Tuning a nanobody against a ParE-like toxin

The target is a ParE-like toxin domain-containing protein from Aeromonas, and the sequence used here may be a single domain of it. The site combines one face of a helix, the exposed edge of a short strand, and residues nearer the amino terminus.

Target sequence: MRGLMDNTTKGNAMDGFRCIGRIPAAIQEKAASLLTSQRPRRLTHCRADVIDVGLRYRLFRPLKSREFQLMTHERYNTAVSRNRR

Starting nanobody (VHH) sequence: EVQLVESGGGLVEAGGSLRLSCVASGLTSGTLIMAWFRQVPGQEREFVSHIRLSDGSTYYADSVKGRFTISRDNAKNAMYLQMNELKPDDTAVYYCAAGKGLEDEFGQPVVKAFWGQGTQVTVSS

A model of the two together, with the target as the first chain:
Amino acid sequence: MRGLMDNTTKGNAMDGFRCIGRIPAAIQEKAASLLTSQRPRRLTHCRADVIDVGLRYRLFRPLKSREFQLMTHERYNTAVSRNRR
Amino acid sequence: EVQLVESGGGLVEAGGSLRLSCVASGLTSGTLIMAWFRQVPGQEREFVSHIRLSDGSTYYADSVKGRFTISRDNAKNAMYLQMNELKPDDTAVYYCAAGKGLEDEFGQPVVKAFWGQGTQVTVSS
């Protein structure tokens, strides 16, 4: 829920997601839907939140970031590996 | 510029009903989803319901399912939340939100959330 919302309300949104690489429009819509309704799961050893978008896509947010990144599962695996401790 | 304006909040006794409205301007194209959230001071915002603009499909939080109904009027660019069987636990500020597809400064797709100012709903016991 938090990934879509920031209540400072100064006219523009501060939350949402950014597409990393080429993402089909239908997947973007599904991601937006899931971002409103799903609680992200926390990846403790890489300090990030994740929502699955079907089998092949992920919404990924390092805890320092305000917005999710929508990416392929392949890119997500790379991003997770880079964030490991 | 995107503007969302909520109305219809107020004080109502438990078991009563209210209908919230959200009128949007600046949502000409690229809007993927509209949603209702609510927030009690000191707590995180809570998802209530959303509607997808492509096909009108709806989704509800378990806490409101069967009591609340989201709907949309495309001609008026408006969204509604019919709230029935209201409970004191439904007391909150209700926010209308929209997710709109845009591009960043590098031409990459982003989806940004836009928020209204909120409308207070108070349910007395």

Every structure and every effect on binding described here is predicted by computation, not measured. Numbering runs sequentially along each chain, without an antibody scheme, and residues belong to the nanobody unless marked as the target's.

In the starting design, I33 of CDR1, H50 and R52 of CDR2, and framework residues F37 and F47 cover the helix around target E29, A32, S33 and T36. CDR3 pairs its backbone with the strand at target F17 and C19. Each variant is made from the running best, initially this design, and compared with it.

K112M replaces a CDR3 lysine that only grazes target D15. It is expected to hurt badly, and the variant has no reliable docked position. Lost attraction between lysine and aspartate may contribute, though so faint a contact hardly explains so large an effect.

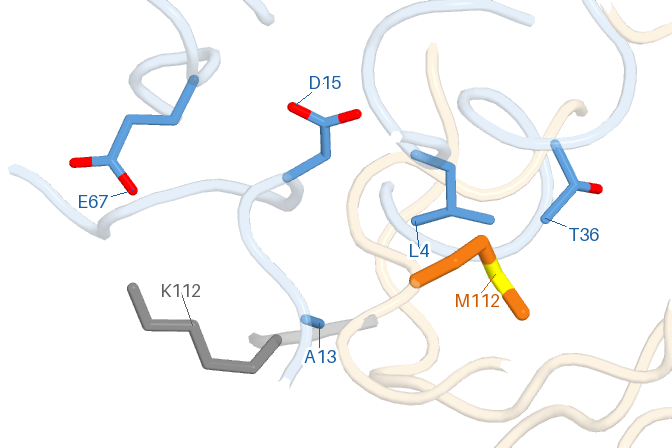
K112M laid onto the earlier pose near target A13 and D15, with the old side chain gray, the new one orange and target residues blue. The close-ups each come from a single predicted structure, whose polar contacts are dashed; the text follows the consensus of the predictions, so the two can differ.

D104Y replaces a CDR3 aspartate that rests against target R18 and forms a salt bridge with it. The replacement is expected to hurt greatly. No dependable complex emerges, plausibly because a neutral ring cannot supply the charge that complements arginine.

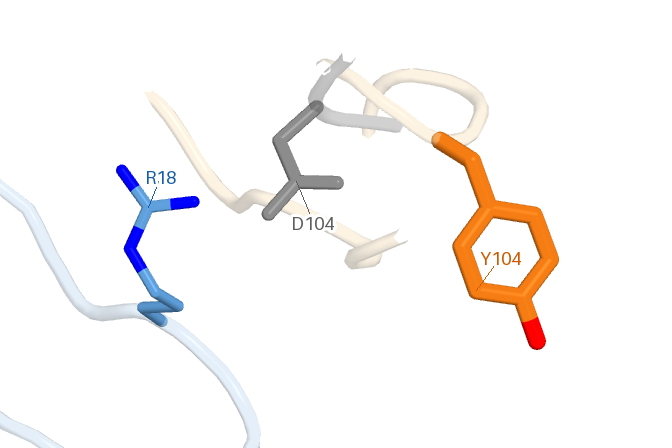
D104Y laid onto the earlier pose, beside target R18.

D104R gives the same partner of target R18 a positive charge, and is also expected to hurt severely. The new arginine lies near target R18, the nanobody shifts, and R45 loses contact with target M5. Together, the two variants suggest that negative charge matters here.

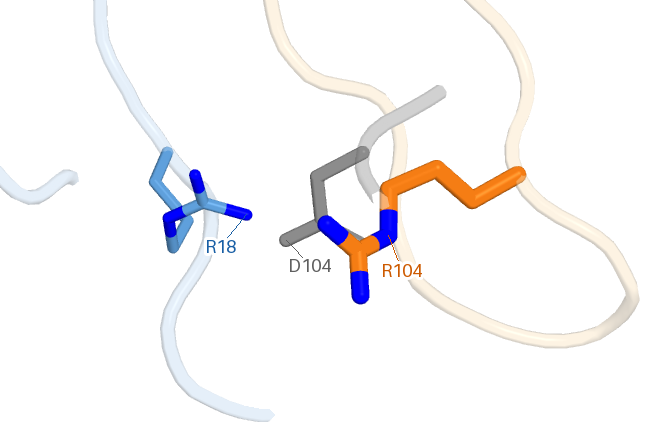
D104R beside target R18, with the old binder laid onto the new pose.

F114H changes a CDR3 phenylalanine that has no lasting contact with the target. It is expected to hurt. Histidine makes no lasting contact either, but A113 now meets target D15, while R45 and D104 lose their packing against target M5 and R18, respectively. The phenylalanine may act indirectly, by supporting the loop's shape.

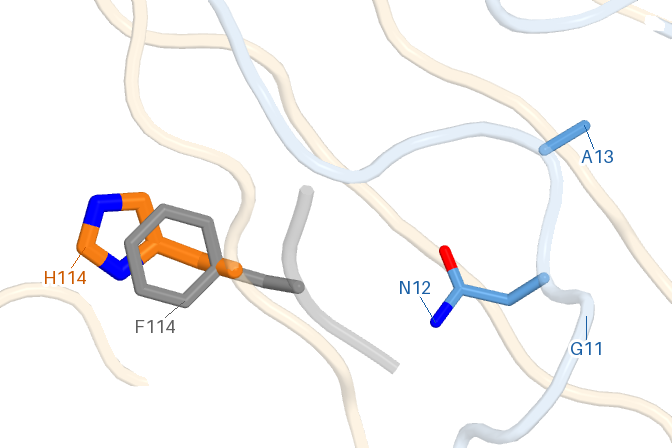
F114H near target G11, N12 and A13.

F114W tries a larger ring at the same noncontacting position. Predicted binding is about the same, and phenylalanine stays. Tryptophan also remains clear of the target, so perhaps either large hydrophobic ring supports the loop better than the smaller, more polar histidine.

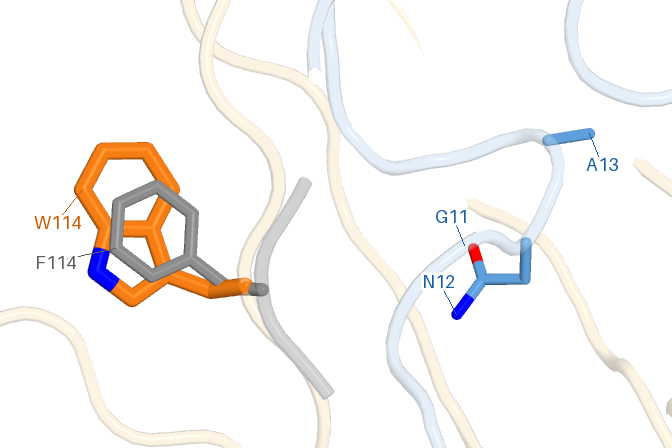
F114W near target G11, N12 and A13.

L53W+P109N changes a CDR2 leucine that brushes target E29 and a CDR3 proline that lies against target C19, sharing a backbone hydrogen bond with it. The pair is expected to help and becomes the running best. Both new residues keep the old contacts. Elsewhere, L32 gains target Q28, while the packing of R45 against target M5 and of D104 against target R18 disappears. These contacts do not clearly explain the gain, and neither replacement can be credited alone.

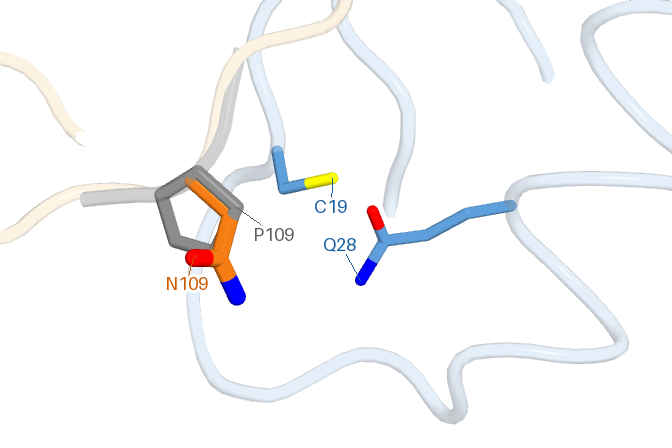
P109N beside target C19 and Q28.

A113P replaces a CDR3 alanine that now sits against target M14 and D15. It is expected to make little difference and is not kept. Proline touches the same residues, suggesting that the loop tolerates a stiffer backbone here without profiting from it.

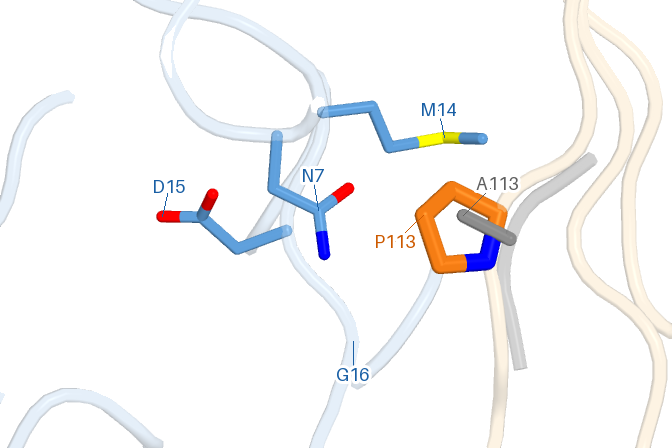
A113P beside target M14, D15 and G16.

R52W replaces the CDR2 arginine that lies along target E29 and S33 and hydrogen bonds to the latter. This is expected to hurt badly, leaving the nanobody's placement uncertain. A broad, rigid ring probably fits this polar stretch of helix less well than a flexible, positive side chain.

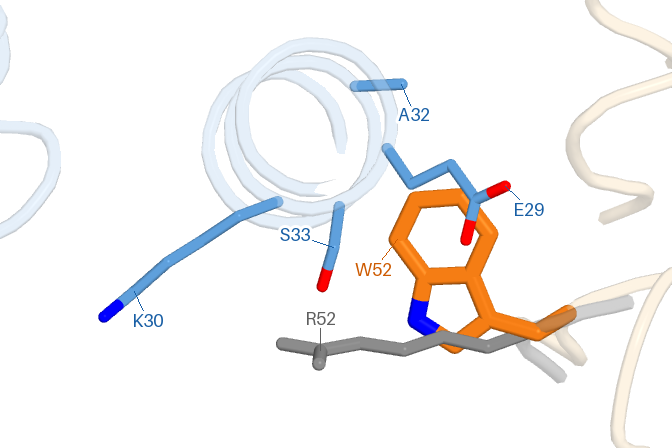
R52W near target E29, K30, A32 and S33.

S54F changes a CDR2 serine that hydrogen bonds to target E29 through both backbone and side chain. The variant is expected to hurt greatly. Only the backbone bond survives, and D55 comes close to the like charge of target E29. The lost hydroxyl, the added bulk or that repulsion could each contribute.

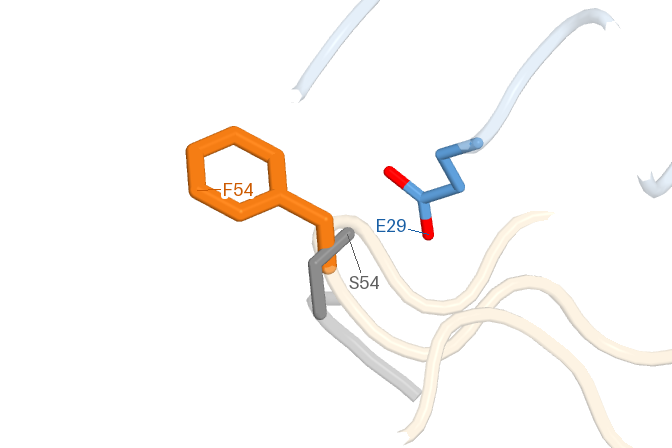
S54F beside target E29.

G99S adds a small side chain to a CDR3 glycine with no persistent target contact. No real change in binding is expected, so glycine stays. Serine skims target M14 and A32, I33 reaches target M14 and T36, and H50 gains a hydrogen bond to target S33. Extra contacts need not improve a design.

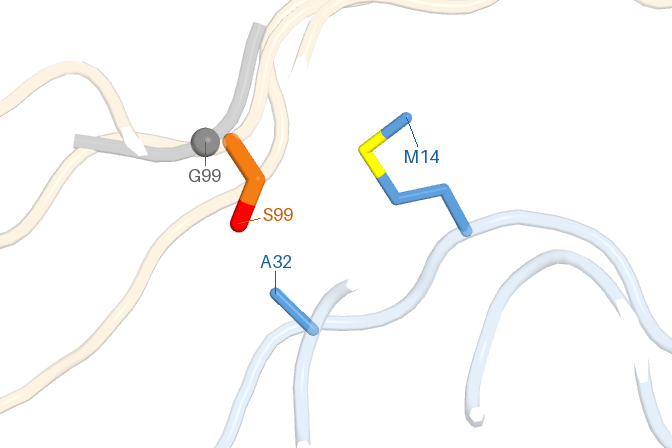
G99S near target M14 and A32.

R52E+N109Y reverses the charge lying against target E29 and S33 and enlarges the residue paired with target C19. The combination is expected to hurt. Both positions retain their contacts, but E52 puts negative charge beside target E29. H50 also trades its hydrogen bond from target T36 to S33, and I33 reaches target T36. Repulsion is a likely cause, although the tyrosine's share is unknown.

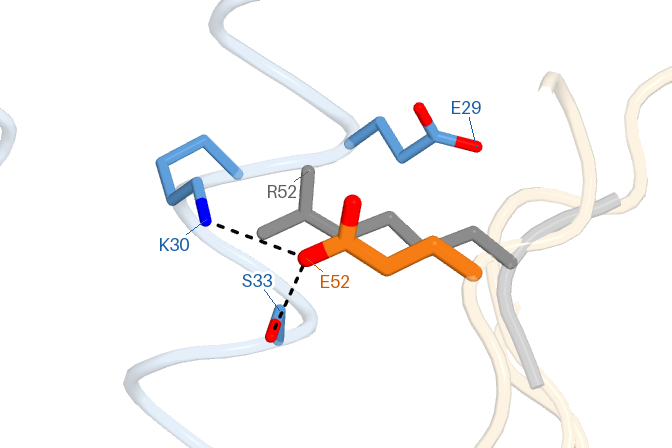
R52E near target E29, K30 and S33.

I33V trims one carbon from the CDR1 isoleucine touching target A32 and S33. It is expected to help, and valine joins the running best. The nanobody shifts: V33 keeps those neighbors and adds target T36, A35 also meets target T36, and H50 hydrogen bonds to the backbone of target S33. The shorter branched side chain seems to let the helix settle closer while still filling the space.

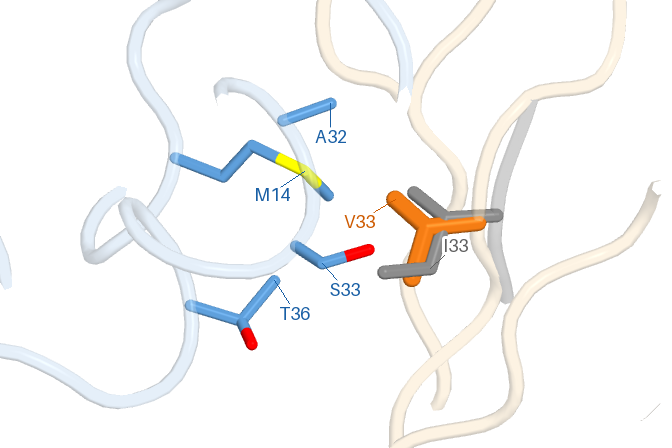
I33V among target M14, A32, S33 and T36.

V33H+N109M replaces that valine, seated against target A32, S33 and T36, along with the asparagine paired with target C19. Together they are expected to hurt severely, and no trustworthy arrangement is found. Histidine may be too large and polar for the spot against the helix, but its effect cannot be separated from methionine's.

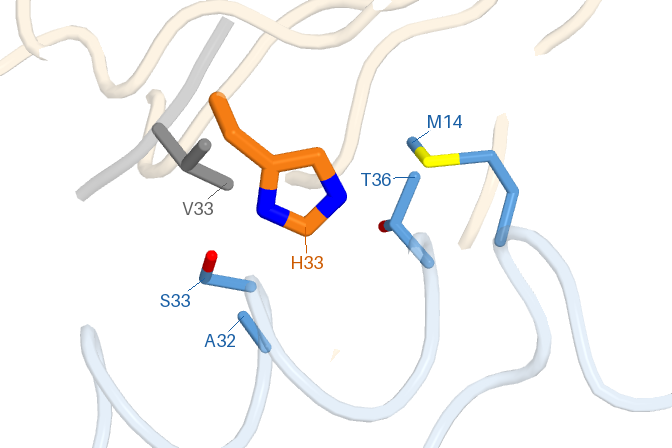
V33H among target M14, A32, S33 and T36.

N109L changes only the asparagine beside target C19. Leucine is expected to hurt. It preserves the backbone hydrogen bond and packing, and neighboring Q108 even gains hydrogen bonds to target R18 and the backbone of target C19. The contacts do not account for the loss.

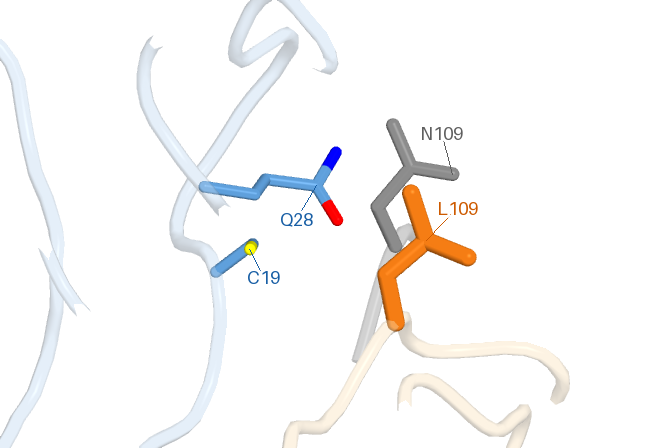
N109L beside target C19 and Q28.

V33A+V111T shrinks the valine facing target A32, S33 and T36, and puts a hydroxyl in the CDR3 position that touches target F17 and pairs with its backbone. The variant is expected to hurt badly and cannot be placed with confidence. Either replacement could weaken hydrophobic packing.

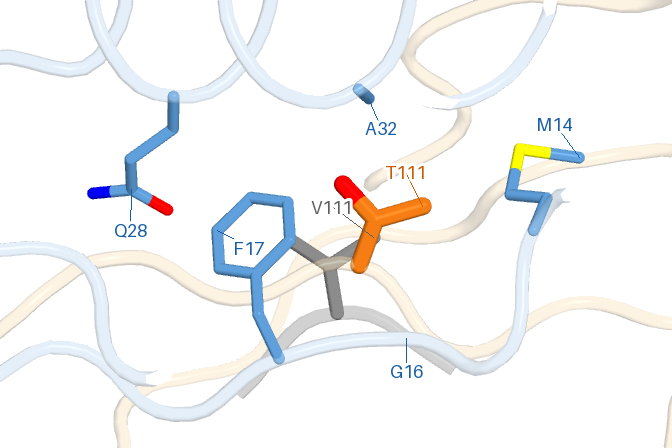
V111T laid onto the earlier pose, near target M14, G16 and F17.

V33A alone shortens the side chain against target A32, S33 and T36 while retaining V111. It too is expected to hurt badly, again without a reliable complex. Alanine probably leaves a gap against the helix, making valine the best fit among the sizes tried. Because this replacement suffices for a large loss, the effect of V111T remains unknown.

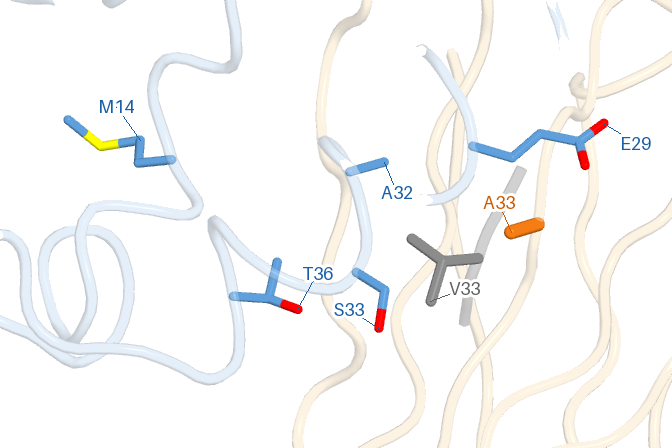
V33A near target A32, S33 and T36.

A113F puts an aromatic ring on the CDR3 alanine touching target M14 and D15. This is expected to help, and it is carried into the running best. Phenylalanine keeps target M14, gives up target D15 and reaches target G16, A32 and T36. It appears to fill a largely nonpolar space between the target's loop and helix that alanine and proline cannot span.

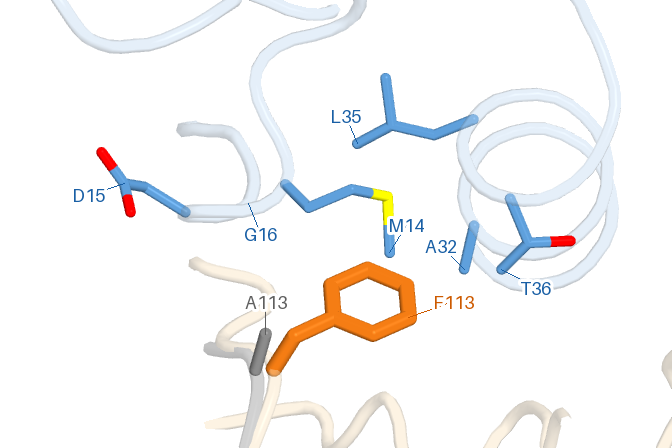
A113F among target M14, G16, A32 and T36.

N109D+F113H places an acid beside target C19 and exchanges the ring that spans target M14, G16, A32 and T36. The pair is expected to hurt. D109 keeps its contacts and adds a hydrogen bond to target Q28, but H113 touches only target L35, and F37 loses target M14. Lost hydrophobic packing seems the likelier cause, though neither replacement is isolated.

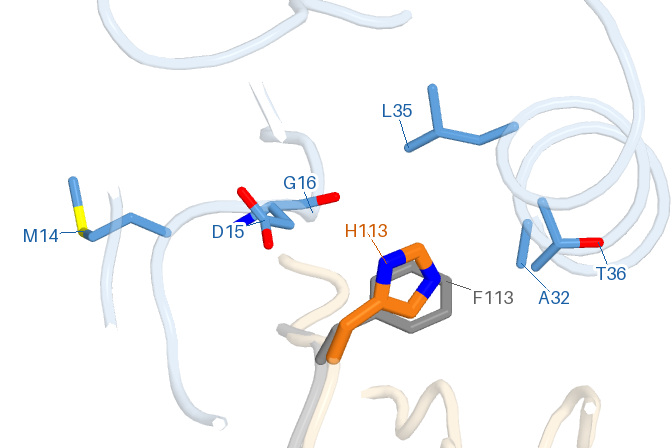
F113H among target M14, A32, L35 and T36.

S54A removes the serine hydroxyl that hydrogen bonds to target E29. It is expected to leave binding much as it is, and serine stays. The backbone bond persists, while R52 gains a salt bridge to target E29 and contact with target S33. The hydroxyl thus looks dispensable, perhaps because arginine compensates, and the harm from S54F more likely reflects bulk or the approach of D55 to target E29.

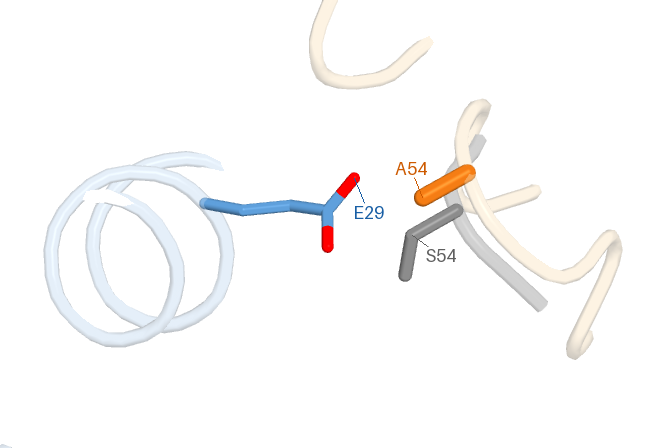
S54A beside target E29.

The best design overall carries I33V+L53W+P109N+A113F. Its modelled interface is confident, and it is predicted to bind far better than the start.

Final sequence: EVQLVESGGGLVEAGGSLRLSCVASGLTSGTLVMAWFRQVPGQEREFVSHIRWSDGSTYYADSVKGRFTISRDNAKNAMYLQMNELKPDDTAVYYCAAGKGLEDEFGQNVVKFFWGQGTQVTVSS

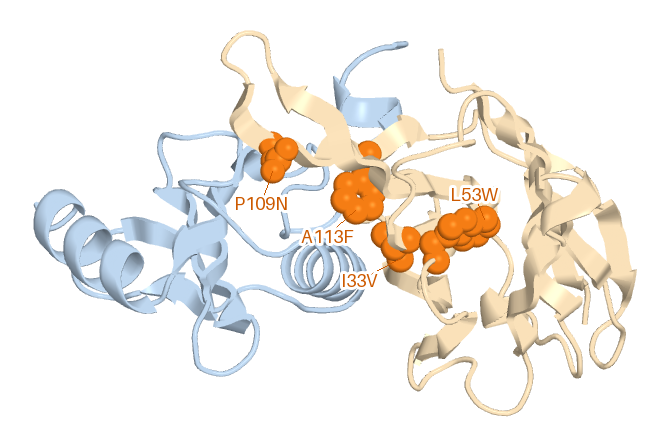
The final complex, with the target pale blue, the nanobody pale orange and the side chains that differ from the start as orange spheres.

The predictions favor a binder that covers the helix with closely sized hydrophobic side chains while CDR3 pairs with the strand. Valine suits position 33, against target A32, S33 and T36, better than isoleucine and far better than alanine. Phenylalanine at 113 bridges from target M14 to the helix, with F37, F47 and H50 gathered around target T36. Positions 109 and 111 supply backbone hydrogen bonds to target C19 and F17. Asparagine is preferred to leucine at 109, although its gain over proline is seen only together with L53W.

Around this core, the predictions favor complementary charge: an acid at 104 for target R18, arginine at 52 near target E29, and lysine at 112 near target D15. Position 54 does best small, and position 114 with a large hydrophobic ring. The changes to avoid are bulky rings at 52 or 54, like charges facing target R18 or E29, and possibly histidine at 33 or 113, which appears only in paired replacements.